# Nanobody mutations against a Janthinobacterium HPt domain-containing protein

Target sequence: MPAYRHIDPAVLFQATGHDLEMFRTLSQTYLDTSPAMFAHVEQAVRGGVAQAIVHSCHTLRGTVALLGASALVARLAELEHLVRHHGMAAAGWLDETAALVDAVALEVRRSMLDYTGAQA

Starting nanobody, numbered sequentially: QVQLVESGGGLVQAGGSLRLSCAASGSSFSIYTMGWYRQAPGKQRELVAAIILKDIPGYGDFVKGRFTISRGNAKNTVYLQMNSLSVEDTAVYYCAALVMRDTMAEGTYWGQGTQVTVSS

Structure prediction before any mutation:
């Protein structure tokens, strides 16, 4: 059974050049910063300002792509496209995406233990 | 396609200071992480300092407090201020950047390296 359902830590590890210290640092930085990043997305969606939605989603999408979080990347890309073309977010998008953000964070924490604990 | 150019290395007495700079050039890219690694003869390359997401510094465990990384006013430029240098800091210092295109990681690019030599 796969160890991770919502991320692929090998993506980040490869991007760092297989550097465990950088992997740990970037993973922790994600955990420290992602609540604020998602809060900006939430504020932009609730405010209904298309440019703010696009900018906040683009920033978060790049960050979670490094984690191999394919489903979250796709959800953020879908919102960007819908807002650019139709000016609105889908109903329920915030609640569903918040749950996925939480699941990604949980798996990032586990990946740090798996990668650094195995190398200790 | 992305090129990194370091400068500022040289010979300095123990207890002295040096300031390294690195600039990244190329087209249609952005930087997720930019900073320095170092490698002394016969030793493994190790992280010195990096800036993550344009404004979050990270440091290798051994250099906290003595070195400071900062962004320059020029686009895609970072500086490493190295204070209280000791002979153990003698190494080739490499600029490195994790480069993104759109929202996909391209990988880590490396500079040619600059020699730092600390005499006792």
């Amino acid at each position: 059974m796969p160890a991770y359902r919502h991320i692929d830590p090998a993506v980040l590890f490869q991007a760092t050049g297989h550097d465990l210290e950088m992997f740990r640092t970037l993973s922790q930085t994600y955990l420290d910063t992602s609540p604020a990043m998602f809060a900006h997305v939430e504020q932009a969606v609730r405010g209904g300002v298309a440019q703010a939605i696009v900018h906040s989603c683009h920033t978060l999408r790049g960050t979670v792509a490094l984690l191999g979080a394919s489903a979250l990347v796709a959800r953020l890309a879908e919102l960007e496209h819908l807002v650019r073309h139709h000016g609105m977010a889908a109903a329920g998008w915030l609640d569903e995406t918040a749950a996925l953000v939480d699941a990604v964070a949980l798996e990032v924490r586990r990946s740090m233990l798996d990668y650094t604990g195995a190398q200790a | 396609q992305v090129q990194l150019v370091e400068s500022g290395g040289g010979l300095v007495q123990a207890g002295g200071s040096l300031r390294l700079s690195c600039a990244a050039s190329g087209s249609s890219f952005s930087i997720y992480t930019m900073g320095w690694y170092r490698q002394a003869p016969g030793k493994q390359r190790e992280l010195v300092a990096a800036i993550i997401l344009k404004d979050i510094p990270g440091y290798g465990d051994f250099v906290k407090g003595r070195f400071t990384i900062s962004r320059g006013n020029a686009k895609n430029t970072v500086y490493l201020q190295m204070n209280s240098l000791s002979v153990e800091d003698t190494a080739v210092y490499y600029c490195a950047a994790l480069v993104m295109r759109d929202t996909m990681a391209e990988g880590t690019y490396w500079g040619q390296g600059t020699q730092v030599t600390v005499s006792s």

All structures and mutation outcomes here are computed predictions, not measurements.

## Alanine 105 to proline

In what direction, if any, would alanine 105 to proline move predicted binding? Sharply upward, making this mutant the incumbent. In the binder's CDR3 loop, Ala105 only grazes target Ala15 and Leu66, whereas Pro105 packs against Leu66. Its nonpolar ring may both cover the leucine and stiffen the loop.

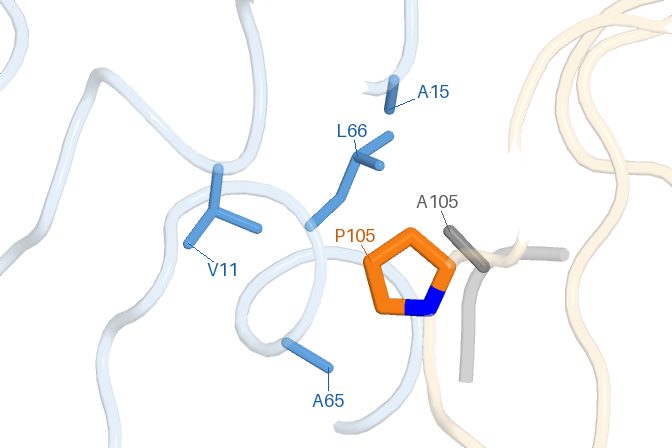
Alanine 105 to proline, old side chain gray and new orange, with target Val11, Ala15, Ala65 and Leu66 in blue. In every panel, a dashed line is a polar contact in that particular model; only those that persist from model to model count as bonds in the text.

## Tyrosine 32 to phenylalanine

Does tyrosine 32 to phenylalanine sacrifice predicted binding strength? Yes, a great deal. Either ring at this CDR1 position rests against target Leu26, Thr63 and Leu66. The missing hydroxyl appears to matter, though the contacts do not show why.

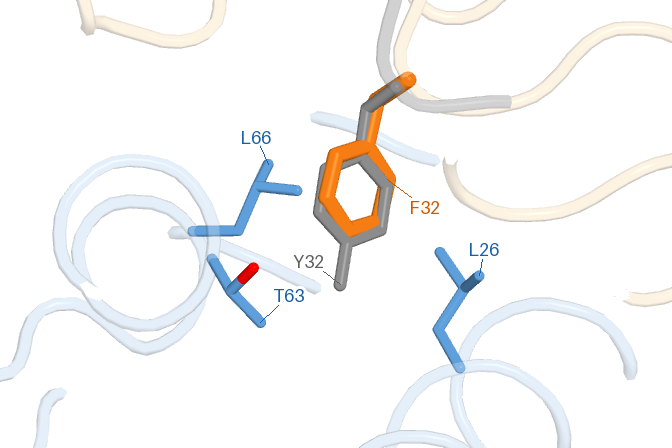
Tyrosine 32 to phenylalanine, beside target Leu26, Thr63 and Leu66.

## Threonine 108 to asparagine

Were the binder to carry threonine 108 to asparagine, how would it fare? Likely worse than the incumbent. Thr108 in CDR3 hydrogen-bonds to the backbone of target Ala15 through both its side chain and its own backbone. Asn108 reaches the backbones of target Ala15 and Thr16 but loses the backbone-to-backbone bond, which may be the better anchor.

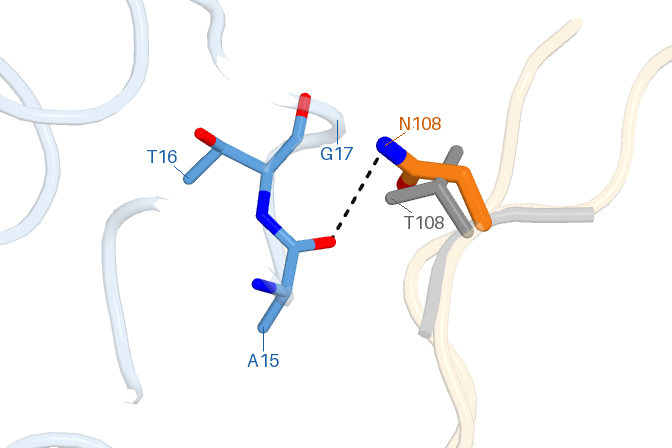
Threonine 108 to asparagine, beside target Ala15, Thr16 and Gly17.

## Leucine 53 to glycine

Is it true that leucine 53 to glycine would leave binding unaffected? No, predicted binding drops steeply. Leu53 in CDR2 brushes target Thr33, Met37 and Thr63. Glycine keeps no lasting contact, and binder Tyr32 loses target Leu26, suggesting that the leucine supports neighboring packing.

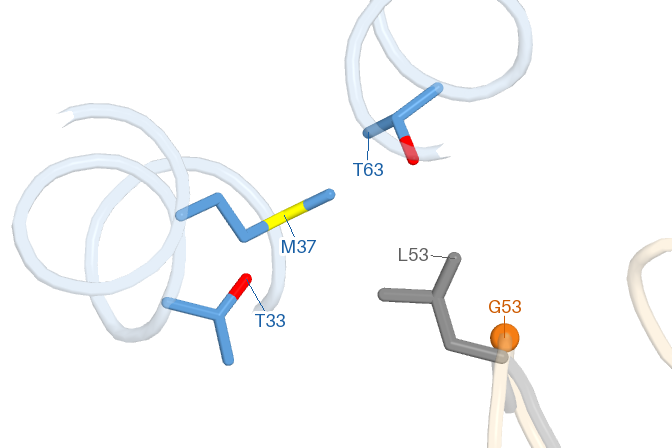
Leucine 53 to glycine, beside target Thr33, Met37 and Thr63.

## Threonine 103 to methionine

How does threonine 103 to methionine fare? It is predicted to fare better and becomes the incumbent, retaining Pro105. Thr103 in CDR3 skims target Arg61 and Ala65, while Met103 lies against target His58 and Arg61. A longer, flexible side chain plausibly reaches the histidine ring and arginine's hydrocarbon stem more easily.

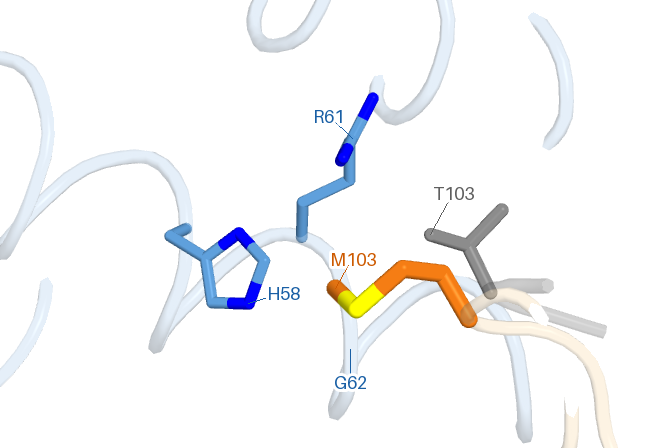
Threonine 103 to methionine, beside target His58, Arg61 and Gly62.

## Leucine 98 to valine

Should you prioritize leucine 98 to valine? No, predicted binding falls far below the incumbent's. Leu98 in CDR3 nestles against target Ala15, Thr16 and Leu66. Valine may be too short to span them, but the mutant cannot be placed reliably on the target.

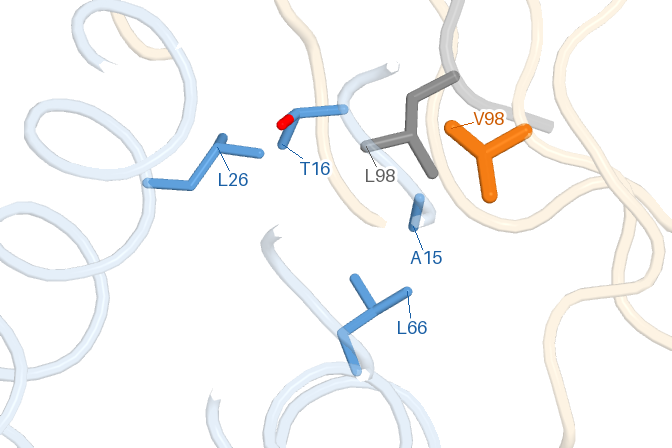
Leucine 98 to valine, with target Ala15, Thr16, Leu26 and Leu66.

## Leucine 98 to methionine and threonine 108 to tryptophan

Which way, if any, would leucine 98 to methionine plus threonine 108 to tryptophan move predicted binding? Far downward. Both original residues engage target Ala15, by packing and hydrogen bonding respectively. The mutant yields no trustworthy complex, and neither mutation can be blamed alone.

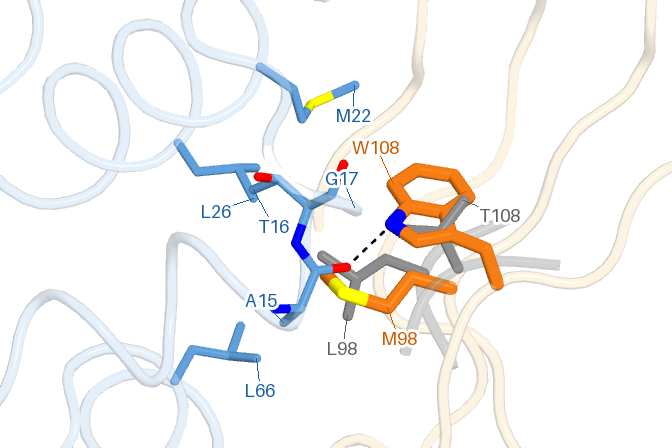
Leucine 98 to methionine and threonine 108 to tryptophan, with target Ala15, Thr16 and Leu66.

## Methionine 100 to lysine

Does methionine 100 to lysine cost binding strength? Yes, modelled binding weakens. Met100 in CDR3 lightly touches target Gly62 and Leu66; lysine keeps only Gly62. Binder Tyr32 also trades target Leu26 and Thr63 for Gly62, so the added charge may unsettle this largely nonpolar patch.

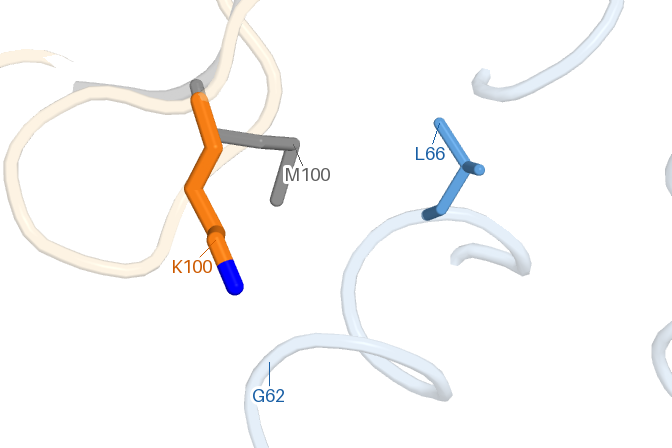
Methionine 100 to lysine, beside target Gly62 and Leu66.

## Leucine 53 to tryptophan and methionine 100 to tryptophan

With leucine 53 to tryptophan and methionine 100 to tryptophan, how would the binder fare? Likely far worse than the incumbent. Binder Leu53 grazes target Met37 and Thr63, and binder Met100 grazes target Gly62 and Leu66. Two bulky rings may crowd this area, although no dependable structure emerges to check that.

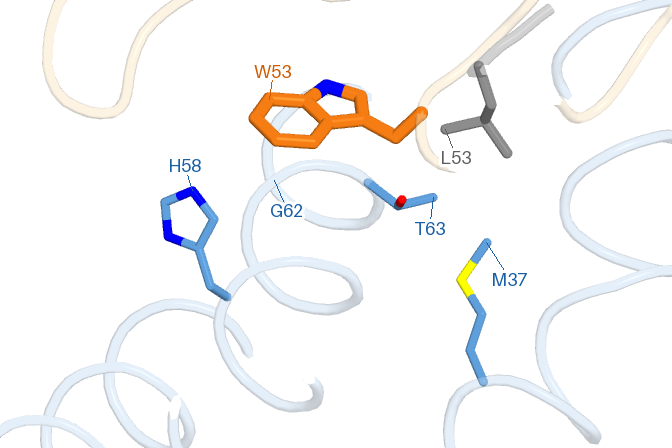
Leucine 53 to tryptophan, with target Met37, His58, Gly62 and Thr63.

## Tyrosine 32 to phenylalanine and leucine 53 to histidine

Would tyrosine 32 to phenylalanine with leucine 53 to histidine leave binding unchanged? No, a large drop is predicted. Binder His53 packs against target Met37, which leucine only brushed, but binder Phe32 lacks tyrosine's contact with target Leu26. Phenylalanine already does poorly alone, so histidine's share is unclear.

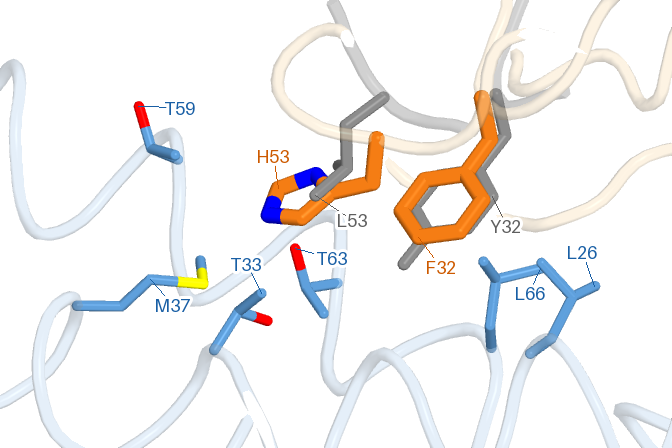
Tyrosine 32 to phenylalanine and leucine 53 to histidine, beside target Leu26, Met37, Thr63 and Leu66.

## Glycine 107 to serine

Briefly, how does glycine 107 to serine compare with the incumbent? It is predicted to fare much worse. Either CDR3 residue just skims target Ala15, while binder Leu98 loses target Thr16 in the mutant. The contacts explain little; the loop may need glycine's backbone freedom.

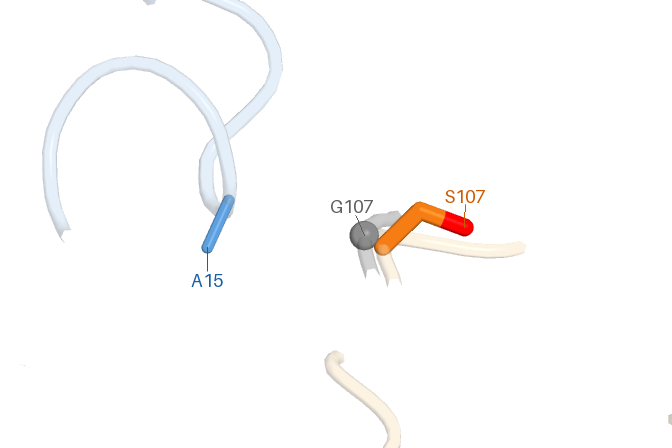
Glycine 107 to serine, beside target Ala15.

## Leucine 53 to isoleucine

Does leucine 53 to isoleucine deserve priority? No, expected binding falls sharply. Binder Ile53 packs against target Met37 and Thr63, which leucine only grazes, so lost contact is not the explanation. Branching next to the backbone may suit this loop poorly.

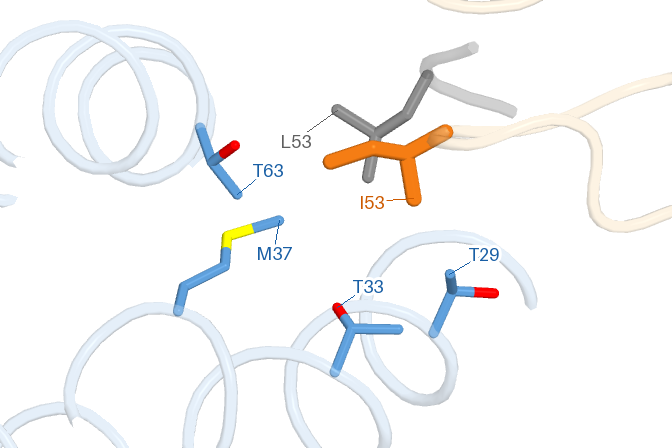
Leucine 53 to isoleucine, beside target Thr29, Thr33, Met37 and Thr63.

## Threonine 108 to serine

In what direction, if any, would threonine 108 to serine shift predicted binding? Steeply downward. Serine could in principle keep both hydrogen bonds to target Ala15, yet the mutant's placement is uncertain. Since asparagine also does worse, threonine's branched shape may help align those bonds.

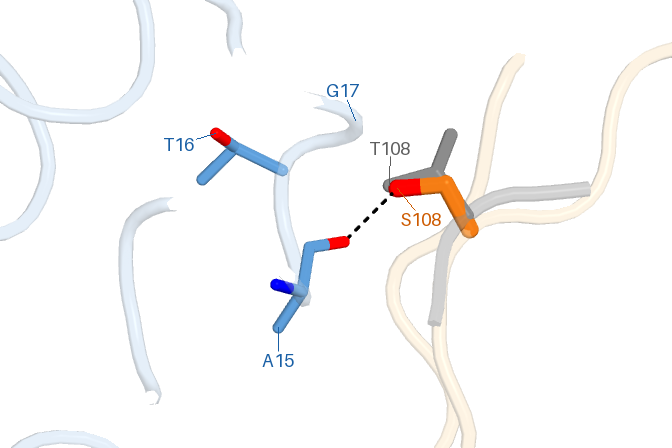
Threonine 108 to serine, with target Ala15, Thr16 and Gly17.

## Threonine 33 to alanine and glycine 58 to arginine

Does threonine 33 to alanine with glycine 58 to arginine sacrifice binding strength? No, predicted strength improves, and both mutations join the incumbent. In CDR2, Gly58 has no stable contact, whereas Arg58 packs against target Thr25, hydrogen-bonds to target Thr29 and forms a salt bridge with target Asp32. In CDR1, Ala33 gives up threonine's packing against target Met22 and brushes target Leu26. Arginine's reach and charge could explain the gain, but neither mutation is tested alone.

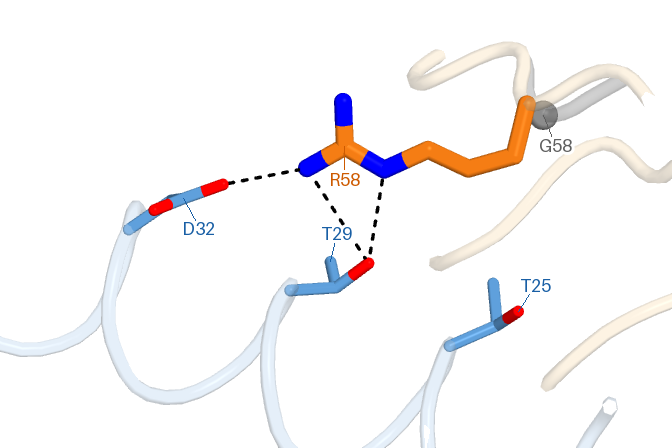
Glycine 58 to arginine, beside target Thr25, Thr29 and Asp32.

## Isoleucine 52 to histidine and proline 105 to isoleucine

Were the binder to carry isoleucine 52 to histidine and proline 105 to isoleucine, how would it fare? Likely far worse than the incumbent. Ile52 in CDR2 covers target Leu26 and Thr29, and binder Pro105 covers target Leu66. Added polarity or lost rigidity could hurt, but the mutant's contacts cannot be modelled confidently.

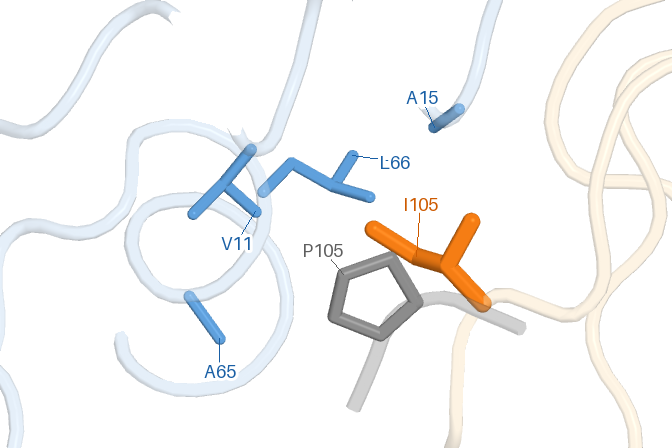
Proline 105 to isoleucine, with target Val11, Ala15, Ala65 and Leu66.

## Leucine 98 to phenylalanine and methionine 103 to tyrosine

Is binding unaffected by leucine 98 to phenylalanine plus methionine 103 to tyrosine? No, computed binding drops greatly. Binder Phe98 gains target Leu12 and Leu26 while losing Thr16, and binder Tyr103 adds a hydrogen bond to target His58. However, binder Thr108 loses its backbone pairing with target Ala15, so the larger rings may displace CDR3.

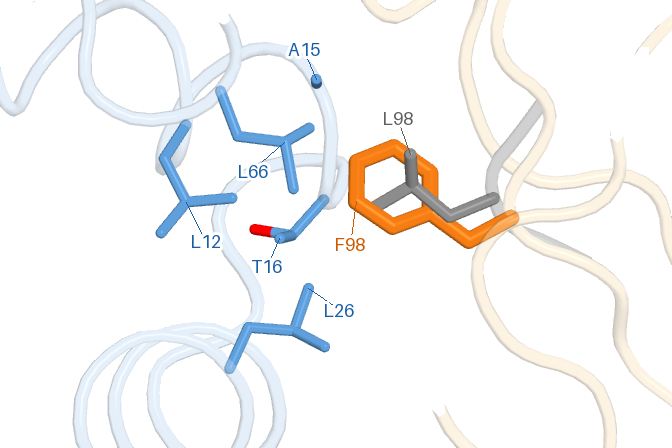
Leucine 98 to phenylalanine, beside target Leu12, Ala15, Leu26 and Leu66.

## Isoleucine 56 to tyrosine and leucine 98 to tyrosine

In short, how does isoleucine 56 to tyrosine with leucine 98 to tyrosine fare? Much worse than the incumbent, by prediction. In CDR2, Tyr56 keeps target Thr29 and adds target Thr33. Binder Tyr98 exchanges target Ala15 and Leu66 for Met22, while binder Tyr37 stops packing against target Asp19 and Met22. Crowding is plausible, though the two mutations' effects cannot be separated.

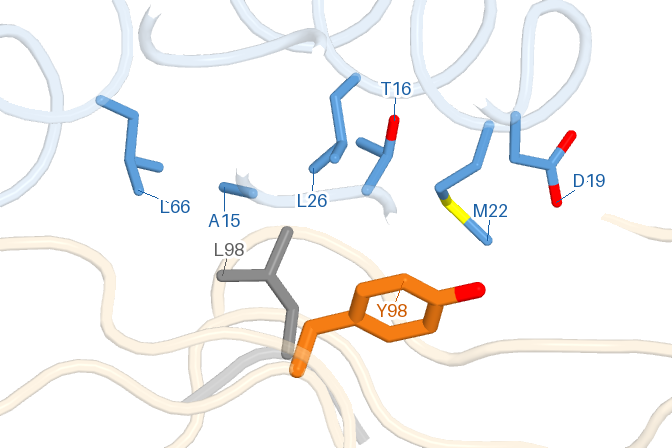
Leucine 98 to tyrosine, beside target Ala15, Thr16, Met22 and Leu66.

## What this target wants from a binder

The best design overall combines threonine 33 to alanine, glycine 58 to arginine, threonine 103 to methionine and alanine 105 to proline. Its complex is confidently modelled, and it is predicted to bind far better than the start.

Final sequence: QVQLVESGGGLVQAGGSLRLSCAASGSSFSIYAMGWYRQAPGKQRELVAAIILKDIPRYGDFVKGRFTISRGNAKNTVYLQMNSLSVEDTAVYYCAALVMRDMMPEGTYWGQGTQVTVSS

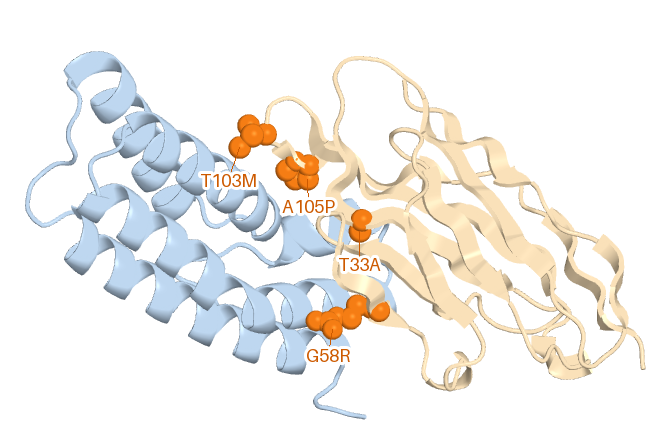
The final complex, target pale blue and binder pale orange, with side chains that differ from the start as orange spheres.

The predictions favor closely fitted, largely nonpolar cover over target Ala15, Leu26 and Leu66, supplied by the binder's aromatic Tyr32, aliphatic Ile52 and Leu98, and rigid Pro105. They also favor a long, flexible Met103 against target His58 and Arg61.

Polar contacts complete the modelled interface. Binder Thr108 pairs with the backbone of target Ala15, and the binder's positive Arg58, favored together with Ala33, meets target Asp32. Framework Tyr37 and Leu47, never mutated here, hydrogen-bond to target Asp19 and Glu21 respectively.

Within the binder, the predictions argue against removing Tyr32's hydroxyl, placing lysine at 100, or replacing Leu53, Leu98, Gly107 or Thr108, even with similar residues. Every double mutant that adds an aromatic ring does much worse, sometimes despite new contacts, so fit appears to matter more than bulk.